# Substitutions in a minibinder against a LysR substrate-binding domain

The surface covered by the binder consists of an exposed β-strand and an adjoining patch of aromatic and aliphatic side chains, bordered by charged residues. It belongs to a LysR substrate-binding domain-containing protein from Gammaproteobacteria. The 69-residue minibinder pairs its first strand with the target's strand and lays a helix across the patch. All structures here are models, and every effect on binding comes from a calculation on the interface rather than from a measurement.

Target sequence: MSSIHPSRNELARKLEEVPLGLFAAPDYIERMGMPSSLAELKTHRCILFLIPSTGRALPWQLCEGGVDVDWMPEAALEVTDDPLGVVSLAESGLGICQAYDFIVAERIARGTLVEIMPETARAPARFFADLCPP

Starting binder: MRPDSRIYRFRVRVEFPDDPDNSVEFDAYLEVDDDGEVLYVDADAPDVDPLVAIAALSLVRRFFLELLR

Co-folded model of the target and the binder:
Amino acid sequence: MSSIHPSRNELARKLEEVPLGLFAAPDYIERMGMPSSLAELKTHRCILFLIPSTGRALPWQLCEGGVDVDWMPEAALEVTDDPLGVVSLAESGLGICQAYDFIVAERIARGTLVEIMPETARAPARFFADLCPP
Amino acid sequence: MRPDSRIYRFRVRVEFPDDPDNSVEFDAYLEVDDDGEVLYVDADAPDVDPLVAIAALSLVRRFFLELLR
């Protein structure tokens, strides 16, 4: 391995506060309506990633009335290969996905995804990363 | 693994304000070729929520690319 480090190696540390939200294409919302509660959300097509080791989807971590809820849809499209595939399917108008905000930021900016039910989001996670020495 | 590539290791920590006792910490690895292209990303995070791990890998890739600029 080369001994050359990036120029900001030892001093580089990144802090991000990253919201986790629900997103869908505007076309999906026009066809299916905007859900206004977690009960109504259960009737929508939700796109879930299946954990490779268990073959099961993780519940969506949401908040309702100030209470944290591990929430599961009744109808789901399931993705197995790439967790970010849930974003691609949502952008195609096939359903609702859960994703960290920075992952979908460009799609939000160009209008191919919109955030839904922002009141159900939990507090943003804080991410720290340090480049380690060789 | 290509013979002309390098592996970079990042230490990742994730904190959850709603559940501060459940912070996680793990290593992430990037394999990068001589042209600066990221060939592979992986996290040593078997007990971490996959959504968190995927977000972490995306952030590490972006962070590394910012270091090269």

Each round applies substitutions to the best design so far. Target residues are labelled as such, and all other residues belong to the binder.

## Round 1: p.Phe10Ile/p.Glu15Leu/p.Arg62Trp

On the binder's strand, Phe10 rests against target Leu131, while Glu15 touches target Phe128 and pairs with the backbone of target Arg126. On the helix, Arg62 forms a salt bridge with target Glu16, although it also lies near the positive target Lys14.

The predicted effect is negative, and the starting design is kept. Ile10 reaches target Ala129 and Leu131, and Leu15 preserves the old contacts, but Trp62 finds no stable partner. The lost salt bridge is a plausible cause, though the three substitutions cannot be separated.

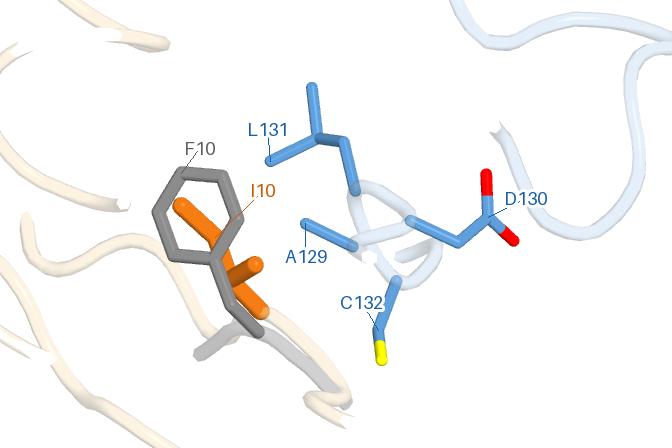
The p.Phe10Ile substitution, with the old side chain in gray, the new one in orange, and target Ala129, Asp130, Leu131 and Cys132 in blue. These views use one predicted model apiece and draw its polar contacts as dashes; the discussion ignores those that don't recur across predictions.

## Round 2: p.Phe10Tyr/p.Glu66Pro/p.Leu67Val

Phe10 contacts target Leu131. Near the end of the helix, Glu66 forms a salt bridge with target Lys14, and Leu67 has no consistent target contact.

Predicted binding is essentially unchanged, so nothing is carried forward. Tyr10 lies against target Asp130 and Leu131, while neither Pro66 nor Val67 engages the target. The salt bridge may contribute little, as is common for exposed ion pairs, or the tyrosine may offset its loss.

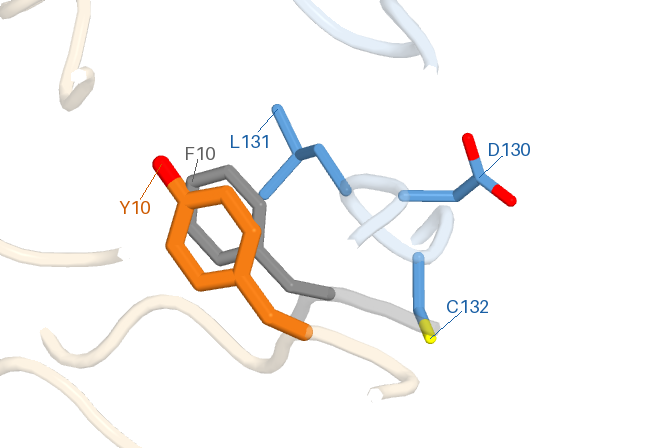
The p.Phe10Tyr substitution beside target Asp130, Leu131 and Cys132.

## Round 3: p.Arg9Lys/p.Arg11Gln

Both arginines lie on the pairing strand. Arg9 touches target Cys132 and shares a backbone hydrogen bond with it, and Arg11 bonds to the backbone of target Asp130.

The predicted effect is neutral, and both arginines stay. Lys9 and Gln11 reproduce the same contacts. Strand pairing uses main-chain atoms, which probably explains why these side chains can vary.

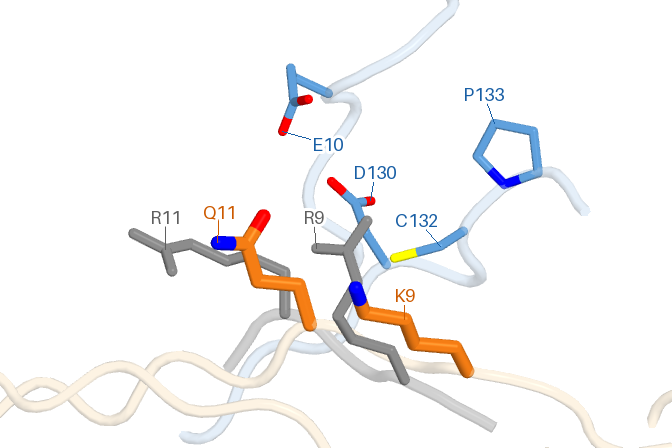
The p.Arg9Lys/p.Arg11Gln pair with target Glu10, Asp130, Cys132 and Pro133.

## Round 4: p.Tyr8Ile/p.Arg9His

Early in the same strand, Tyr8 leans on target Leu131 and Arg9 pairs with target Cys132.

The variant is neither a better nor a poorer predicted binder and is set aside. Ile8 only grazes target Leu131, while His9 retains the backbone bond and packing. The aromatic ring at position 8 thus appears dispensable.

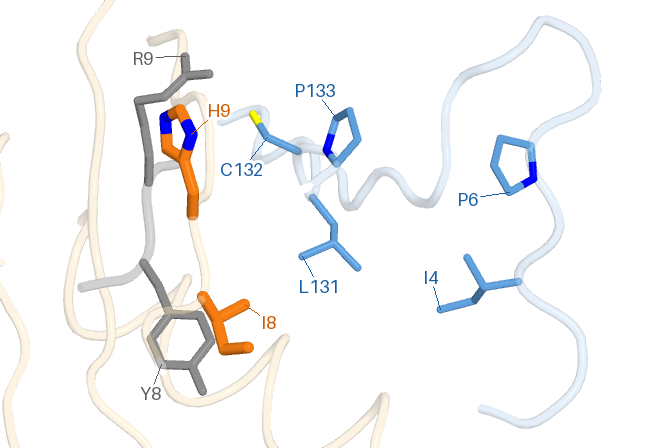
The p.Tyr8Ile/p.Arg9His pair near target Ile4, Pro6, Leu131 and Cys132.

## Round 5: p.Val12Phe/p.Glu15Lys

Val12, midway along the strand, makes only marginal contact with target Phe128. Glu15 lies against that ring and pairs with target Arg126.

This combination is a poorer predicted binder and is discarded. Phe12 gains contacts with target Phe127 and Ala129, and Lys15 maintains the pairing, but Asp18 loses its hydrogen bond to the backbone of target Ala123. Placing a positive charge near target Arg126 may be unfavorable, although the bulkier residue 12 could also contribute.

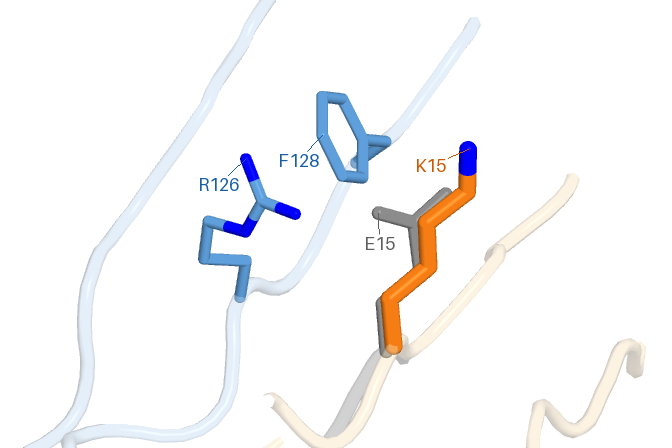
The p.Glu15Lys substitution next to target Arg126 and Phe128.

## Round 6: p.Arg13Ser/p.Asp18Leu/p.Phe63Leu

Binder Arg13 pairs with and rests on target Phe128, close to the like charge of target Arg13. In the following loop, Asp18 hydrogen-bonds to target Ala123 near the acidic target Asp68. On the helix, Phe63 lies against target Arg13 and Lys14.

The predicted effect is negative, so the starting design stands. Ser13 keeps only the backbone bond, Leu18 touches target Asp68 and Ala123 without a hydrogen bond, and Leu63 contacts target Leu15 instead. The lost packing and hydrogen bonding seem to outweigh any relief from charge repulsion.

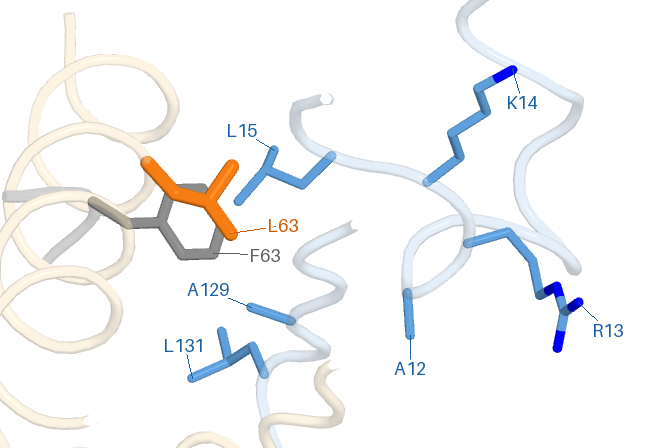
The p.Phe63Leu substitution among target Ala12, Arg13, Lys14 and Leu15.

## Round 7: p.Ala53Pro/p.Phe63Tyr

Ala53, early in the helix, makes no lasting contact with the target. Phe63 covers target Arg13 and Lys14.

Little changes in predicted binding, and neither substitution is adopted. Pro53 stays out of the interface, while Tyr63 meets target Arg13 and Leu15. Retaining an aromatic ring may preserve enough packing at this site.

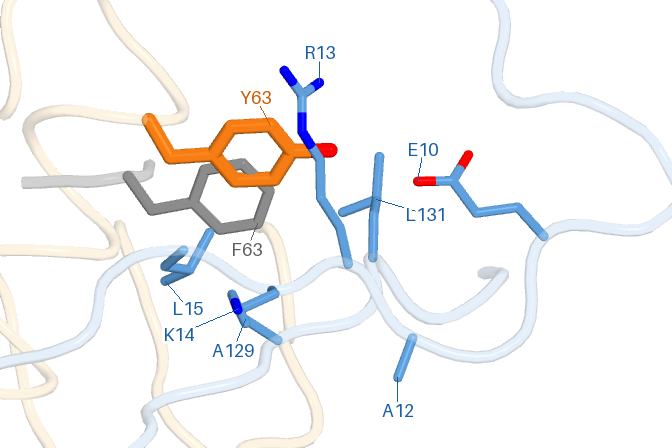
The p.Phe63Tyr substitution with target Arg13, Lys14, Leu15 and Ala129.

## Round 8: p.Leu59Gln/p.Phe64Tyr/p.Leu67Val

From the middle of the helix, Leu59 contacts target Glu16, Phe102 and Phe127. Neither Phe64 nor Leu67 has a regular partner on the target.

The result is a poorer predicted binder, which is not retained. Gln59 hydrogen-bonds to target Glu16 and touches target Leu15 and Phe127, but leaves target Phe102. Tyr64 remains unengaged, Val67 brushes target Arg13, and Leu68 gains contact with target Leu131. A likely explanation is that one hydrogen bond does not repay the cost of placing a polar amide in an aromatic patch.

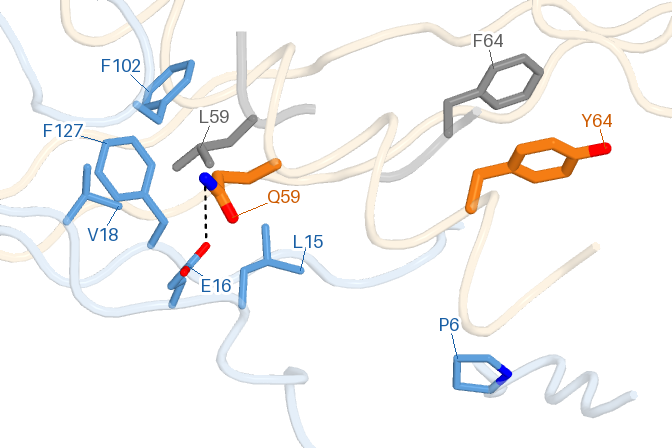
The p.Leu59Gln/p.Phe64Tyr pair with target Pro6, Leu15, Glu16, Phe102 and Phe127.

## Round 9: p.Phe16Trp/p.Glu66Pro

Phe16, just beyond the strand, sits on target Ala125. Glu66 supplies the salt bridge to target Lys14.

The predicted effect is negligible, leaving the starting design in place. Trp16 touches the same alanine, Pro66 gives up the salt bridge, and Phe64 gains contact with target Ala129. The larger ring finds no additional partner, and the ion pair again appears to matter little.

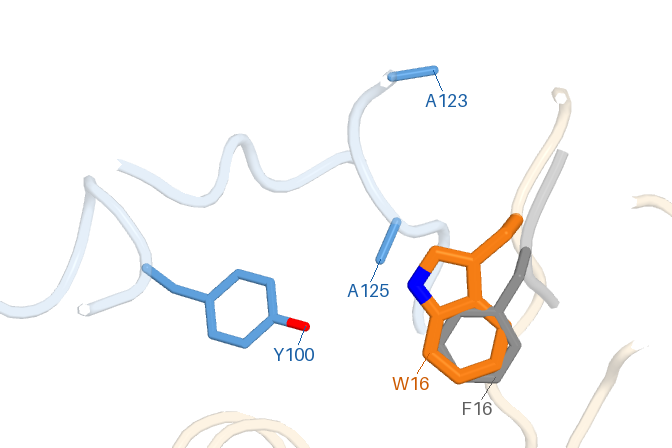
The p.Phe16Trp substitution near target Tyr100, Ala123 and Ala125.

## Round 10: p.Val12Trp/p.Ile54Val

Val12 scarcely reaches target Phe128, whereas Ile54 on the helix nestles against target Pro83 and Leu84.

Predicted binding stays about level, and the pair is dropped. Trp12 spans target Phe127, Phe128 and Ala129, and the shorter Val54 keeps both partners. The contacts do not explain why the added packing brings no gain. Tolerance of tryptophan does suggest that the charge reversal, more than bulk, was the difficulty in round 5.

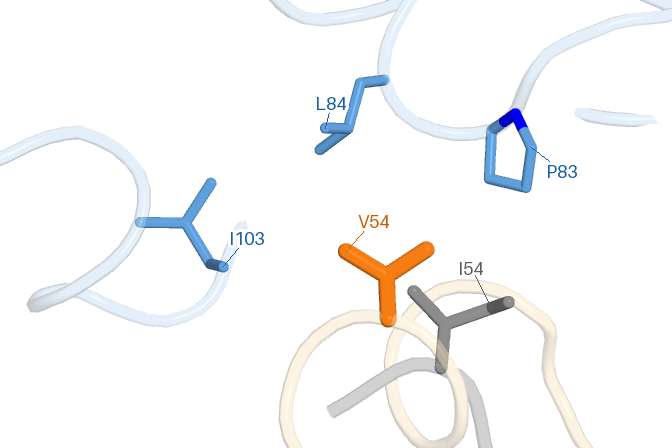
The p.Ile54Val substitution beside target Pro83, Leu84 and Ile103.

## Round 11: p.Leu59Phe/p.Arg69Gln

Leu59 lies among target Glu16, Phe102 and Phe127. The terminal Arg69 has no persistent contact with the target.

The predicted effect is positive, and this variant becomes the best design so far. Phe59 keeps the leucine's partners and adds target Lys14, Phe128 and Ala129. Gln69 stays free, while Leu68 now meets target Ile4. Although two residues change together, the contacts suggest that the larger, flat ring at position 59 fills the hydrophobic site more completely.

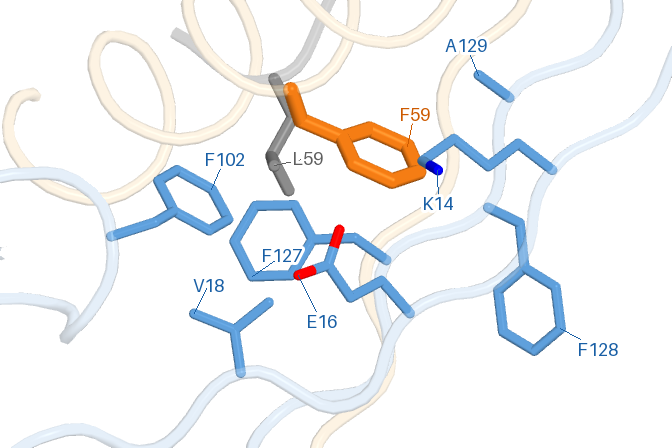
The p.Leu59Phe substitution among target Lys14, Glu16, Phe102, Phe127, Phe128 and Ala129.

## Round 12: p.Val52Ile/p.Val60Ala

Both valines are on the helix. Val52 contacts target Tyr100, and Val60 only skims target Ala129.

With no appreciable predicted effect, the round 11 design is kept. Ile52 and Ala60 make only faint contact with those same residues. Elsewhere, the strand gains contacts with target Ala129 and Asp130, while others with target Leu58, Pro83 and Arg126 disappear. These shifts may roughly cancel.

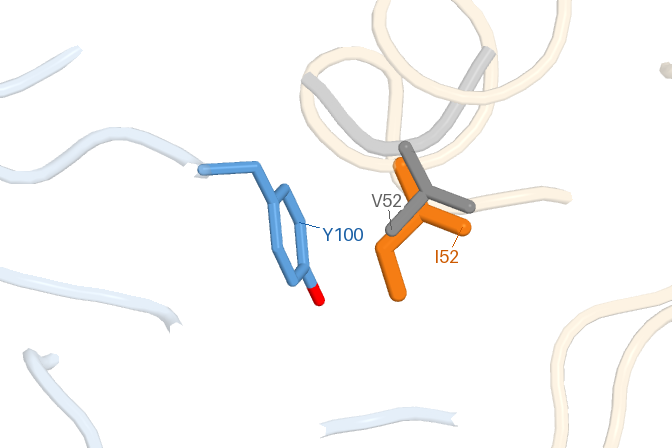
The p.Val52Ile substitution next to target Tyr100.

## Round 13: p.Asp33Glu/p.Leu51Phe/p.Ser58Glu

Asp33, on the second strand, lightly touches target Ile4. On the helix, Leu51 contacts target Pro83 and Ser58 contacts target Phe102.

The variant is a better predicted binder, and all three substitutions enter the best design so far. Phe51 now lies against target Tyr100, Glu58 extends across target Phe102 and Ile103, and Glu33 remains marginal. Some contacts elsewhere are lost, including that of Asp49 with target Leu58. Aromatic packing at position 51 and the longer reach at position 58 are both plausible contributors, but neither is tested alone.

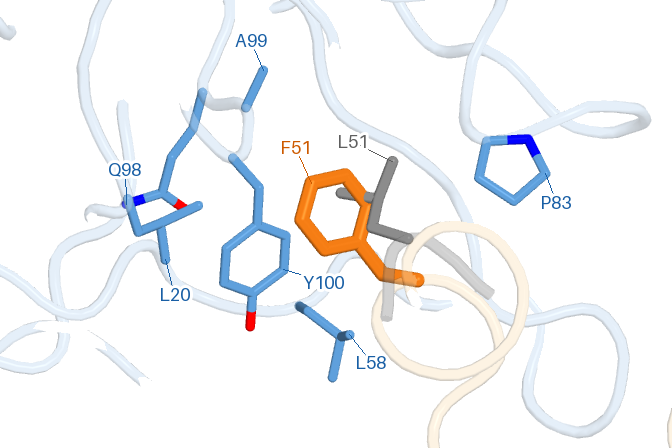
The p.Leu51Phe substitution with target Leu58, Pro83, Gln98 and Tyr100.

## Round 14: p.Arg11Leu/p.Glu15Leu

Arg11 and Glu15 make backbone hydrogen bonds to target Asp130 and Arg126, respectively. Glu15 also touches target Phe128.

The predicted effect is neutral, and the leucines are not adopted. Both preserve the original contacts, and Arg62 gains a salt bridge with target Glu106. Position 15 apparently does not need a negative charge, which points toward the other two substitutions as the source of the loss in round 1.

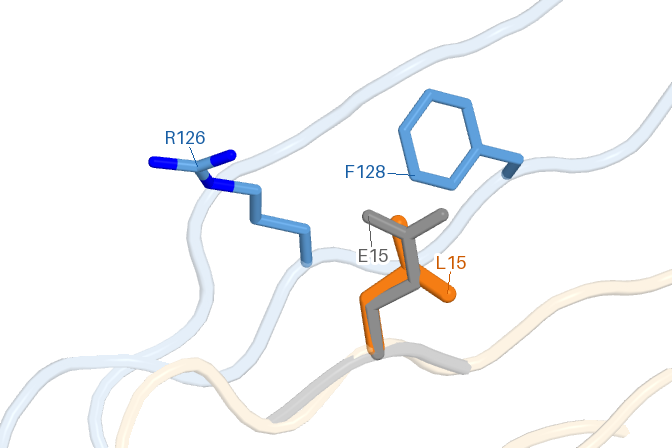
The p.Glu15Leu substitution beside target Arg126 and Phe128.

## Round 15: p.Arg11His/p.Phe63Leu

Arg11 pairs with target Asp130. In the best design so far, Phe63 sits among target Ala12, Arg13, Lys14 and Ala129.

This pair has a negative predicted effect and is rejected. His11 keeps the backbone bond, while Leu63 contacts target Leu11, Arg13 and Ala129. Phe59 exchanges target Lys14 and Glu16 for target Arg13 and Leu15, and the Glu66 salt bridge moves to target Arg13. Because position 11 tolerates other residues, losing the ring at position 63 is the likelier cause.

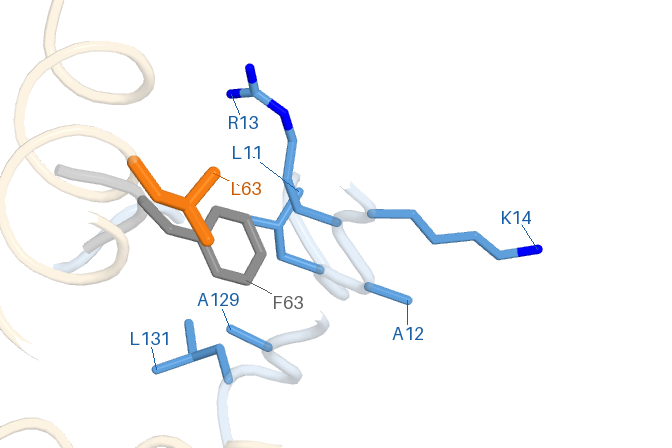
The p.Phe63Leu substitution among target Leu11, Ala12, Arg13, Lys14 and Ala129.

## Round 16: p.Phe51Leu/p.Phe59Leu/p.Phe63Arg

These three rings line the helix. Phe51 meets target Tyr100, Phe59 occupies the site around target Phe102 and Phe127, and Phe63 covers target Ala12, Arg13, Lys14 and Ala129.

The variant is a far poorer predicted binder, so all three phenylalanines stay. Leu51 hardly reaches target Gln98 and Tyr100, Leu59 loses target Lys14, Phe128 and Ala129, and Arg63 contacts only target Leu15. The Glu66 salt bridge also disappears. Reduced packing along the helix probably accounts for the large drop, perhaps compounded by placing arginine near a basic stretch of the target.

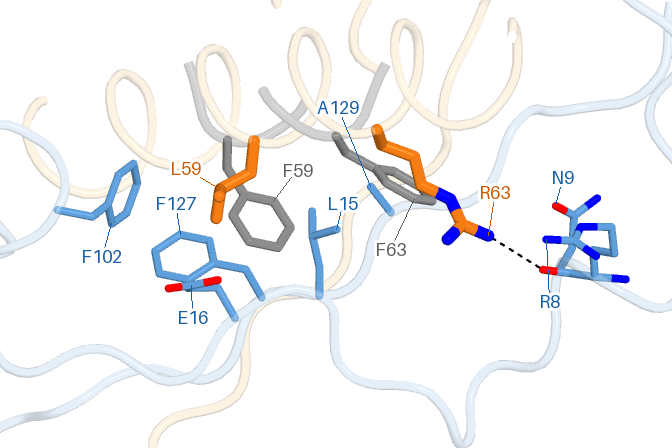
The p.Phe59Leu/p.Phe63Arg pair with target Leu15, Glu16, Phe102, Phe127 and Ala129.

## Round 17: p.Arg11Asn/p.Asp19Asn/p.Val38Ile

Arg11 bonds to the backbone of target Asp130. Of the two loop residues, Asp19 just brushes target Gln61 and Val38 has no settled target contact.

Predicted binding is much the same, and the substitutions are left out. Asn11 keeps the backbone bond, while Asn19 and Ile38 make no sustained contact. These side chains seem to contribute little to the interface.

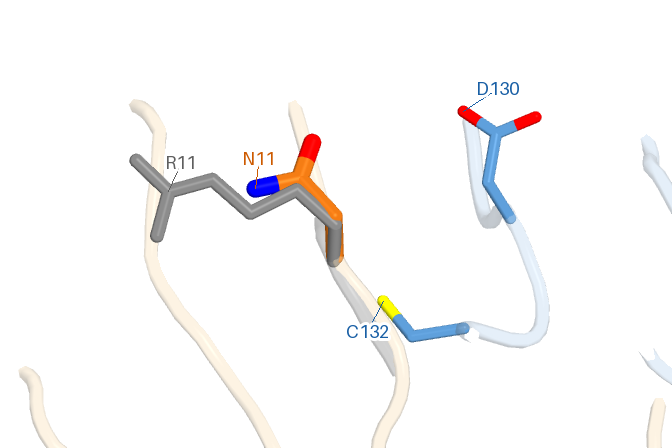
The p.Arg11Asn substitution near target Asp130 and Cys132.

## The final design

The best design overall comes from round 13 and carries p.Asp33Glu/p.Leu51Phe/p.Ser58Glu/p.Leu59Phe/p.Arg69Gln. It is a far better predicted binder than the starting design, and its interface is modelled with confidence.

Final binder: MRPDSRIYRFRVRVEFPDDPDNSVEFDAYLEVEDDGEVLYVDADAPDVDPFVAIAALEFVRRFFLELLQ

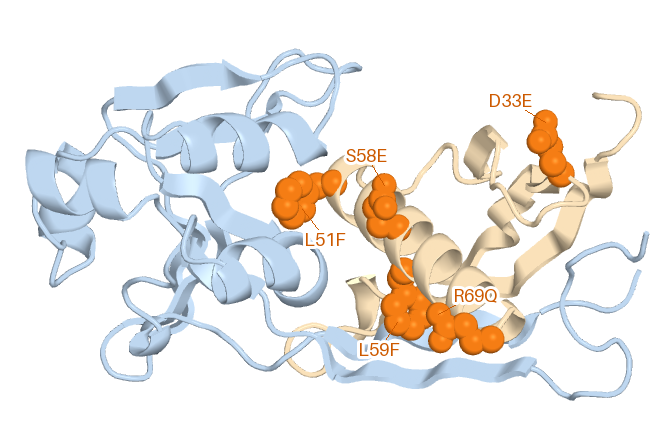
The whole final complex, with the target in pale blue, the binder in pale orange, and side chains that differ from the start as orange spheres.

## What the target wants from a binder

The predictions favor a paired strand alongside a helix with an aromatic face. Binder positions 9, 11, 13 and 15 hydrogen-bond through their backbones to target Cys132, Asp130, Phe128 and Arg126, respectively. Positions 9 and 11 accept varied side chains, and larger residues at positions 12 and 16 bring no evident gain.

On the helix, the models prefer phenylalanine at position 59, against target Phe102 and Phe127, and an aromatic ring at position 63, beside target Arg13 and Lys14. Phe51 on target Tyr100 and Glu58 across target Phe102 and Ile103 belong to a favorable combination, although their separate shares are unknown. Either isoleucine or valine at position 54 covers target Pro83 and Leu84.

The predictions argue against glutamine at position 59, leucine or arginine at 63, lysine at 15 and tryptophan at 62, and against giving up the packing of binder Arg13 or the hydrogen bond of Asp18. Each warning is inferred from substitutions made in combination. Overall, the models favor keeping the strand pairing intact while filling the target's hydrophobic patch with aromatic side chains from the helix.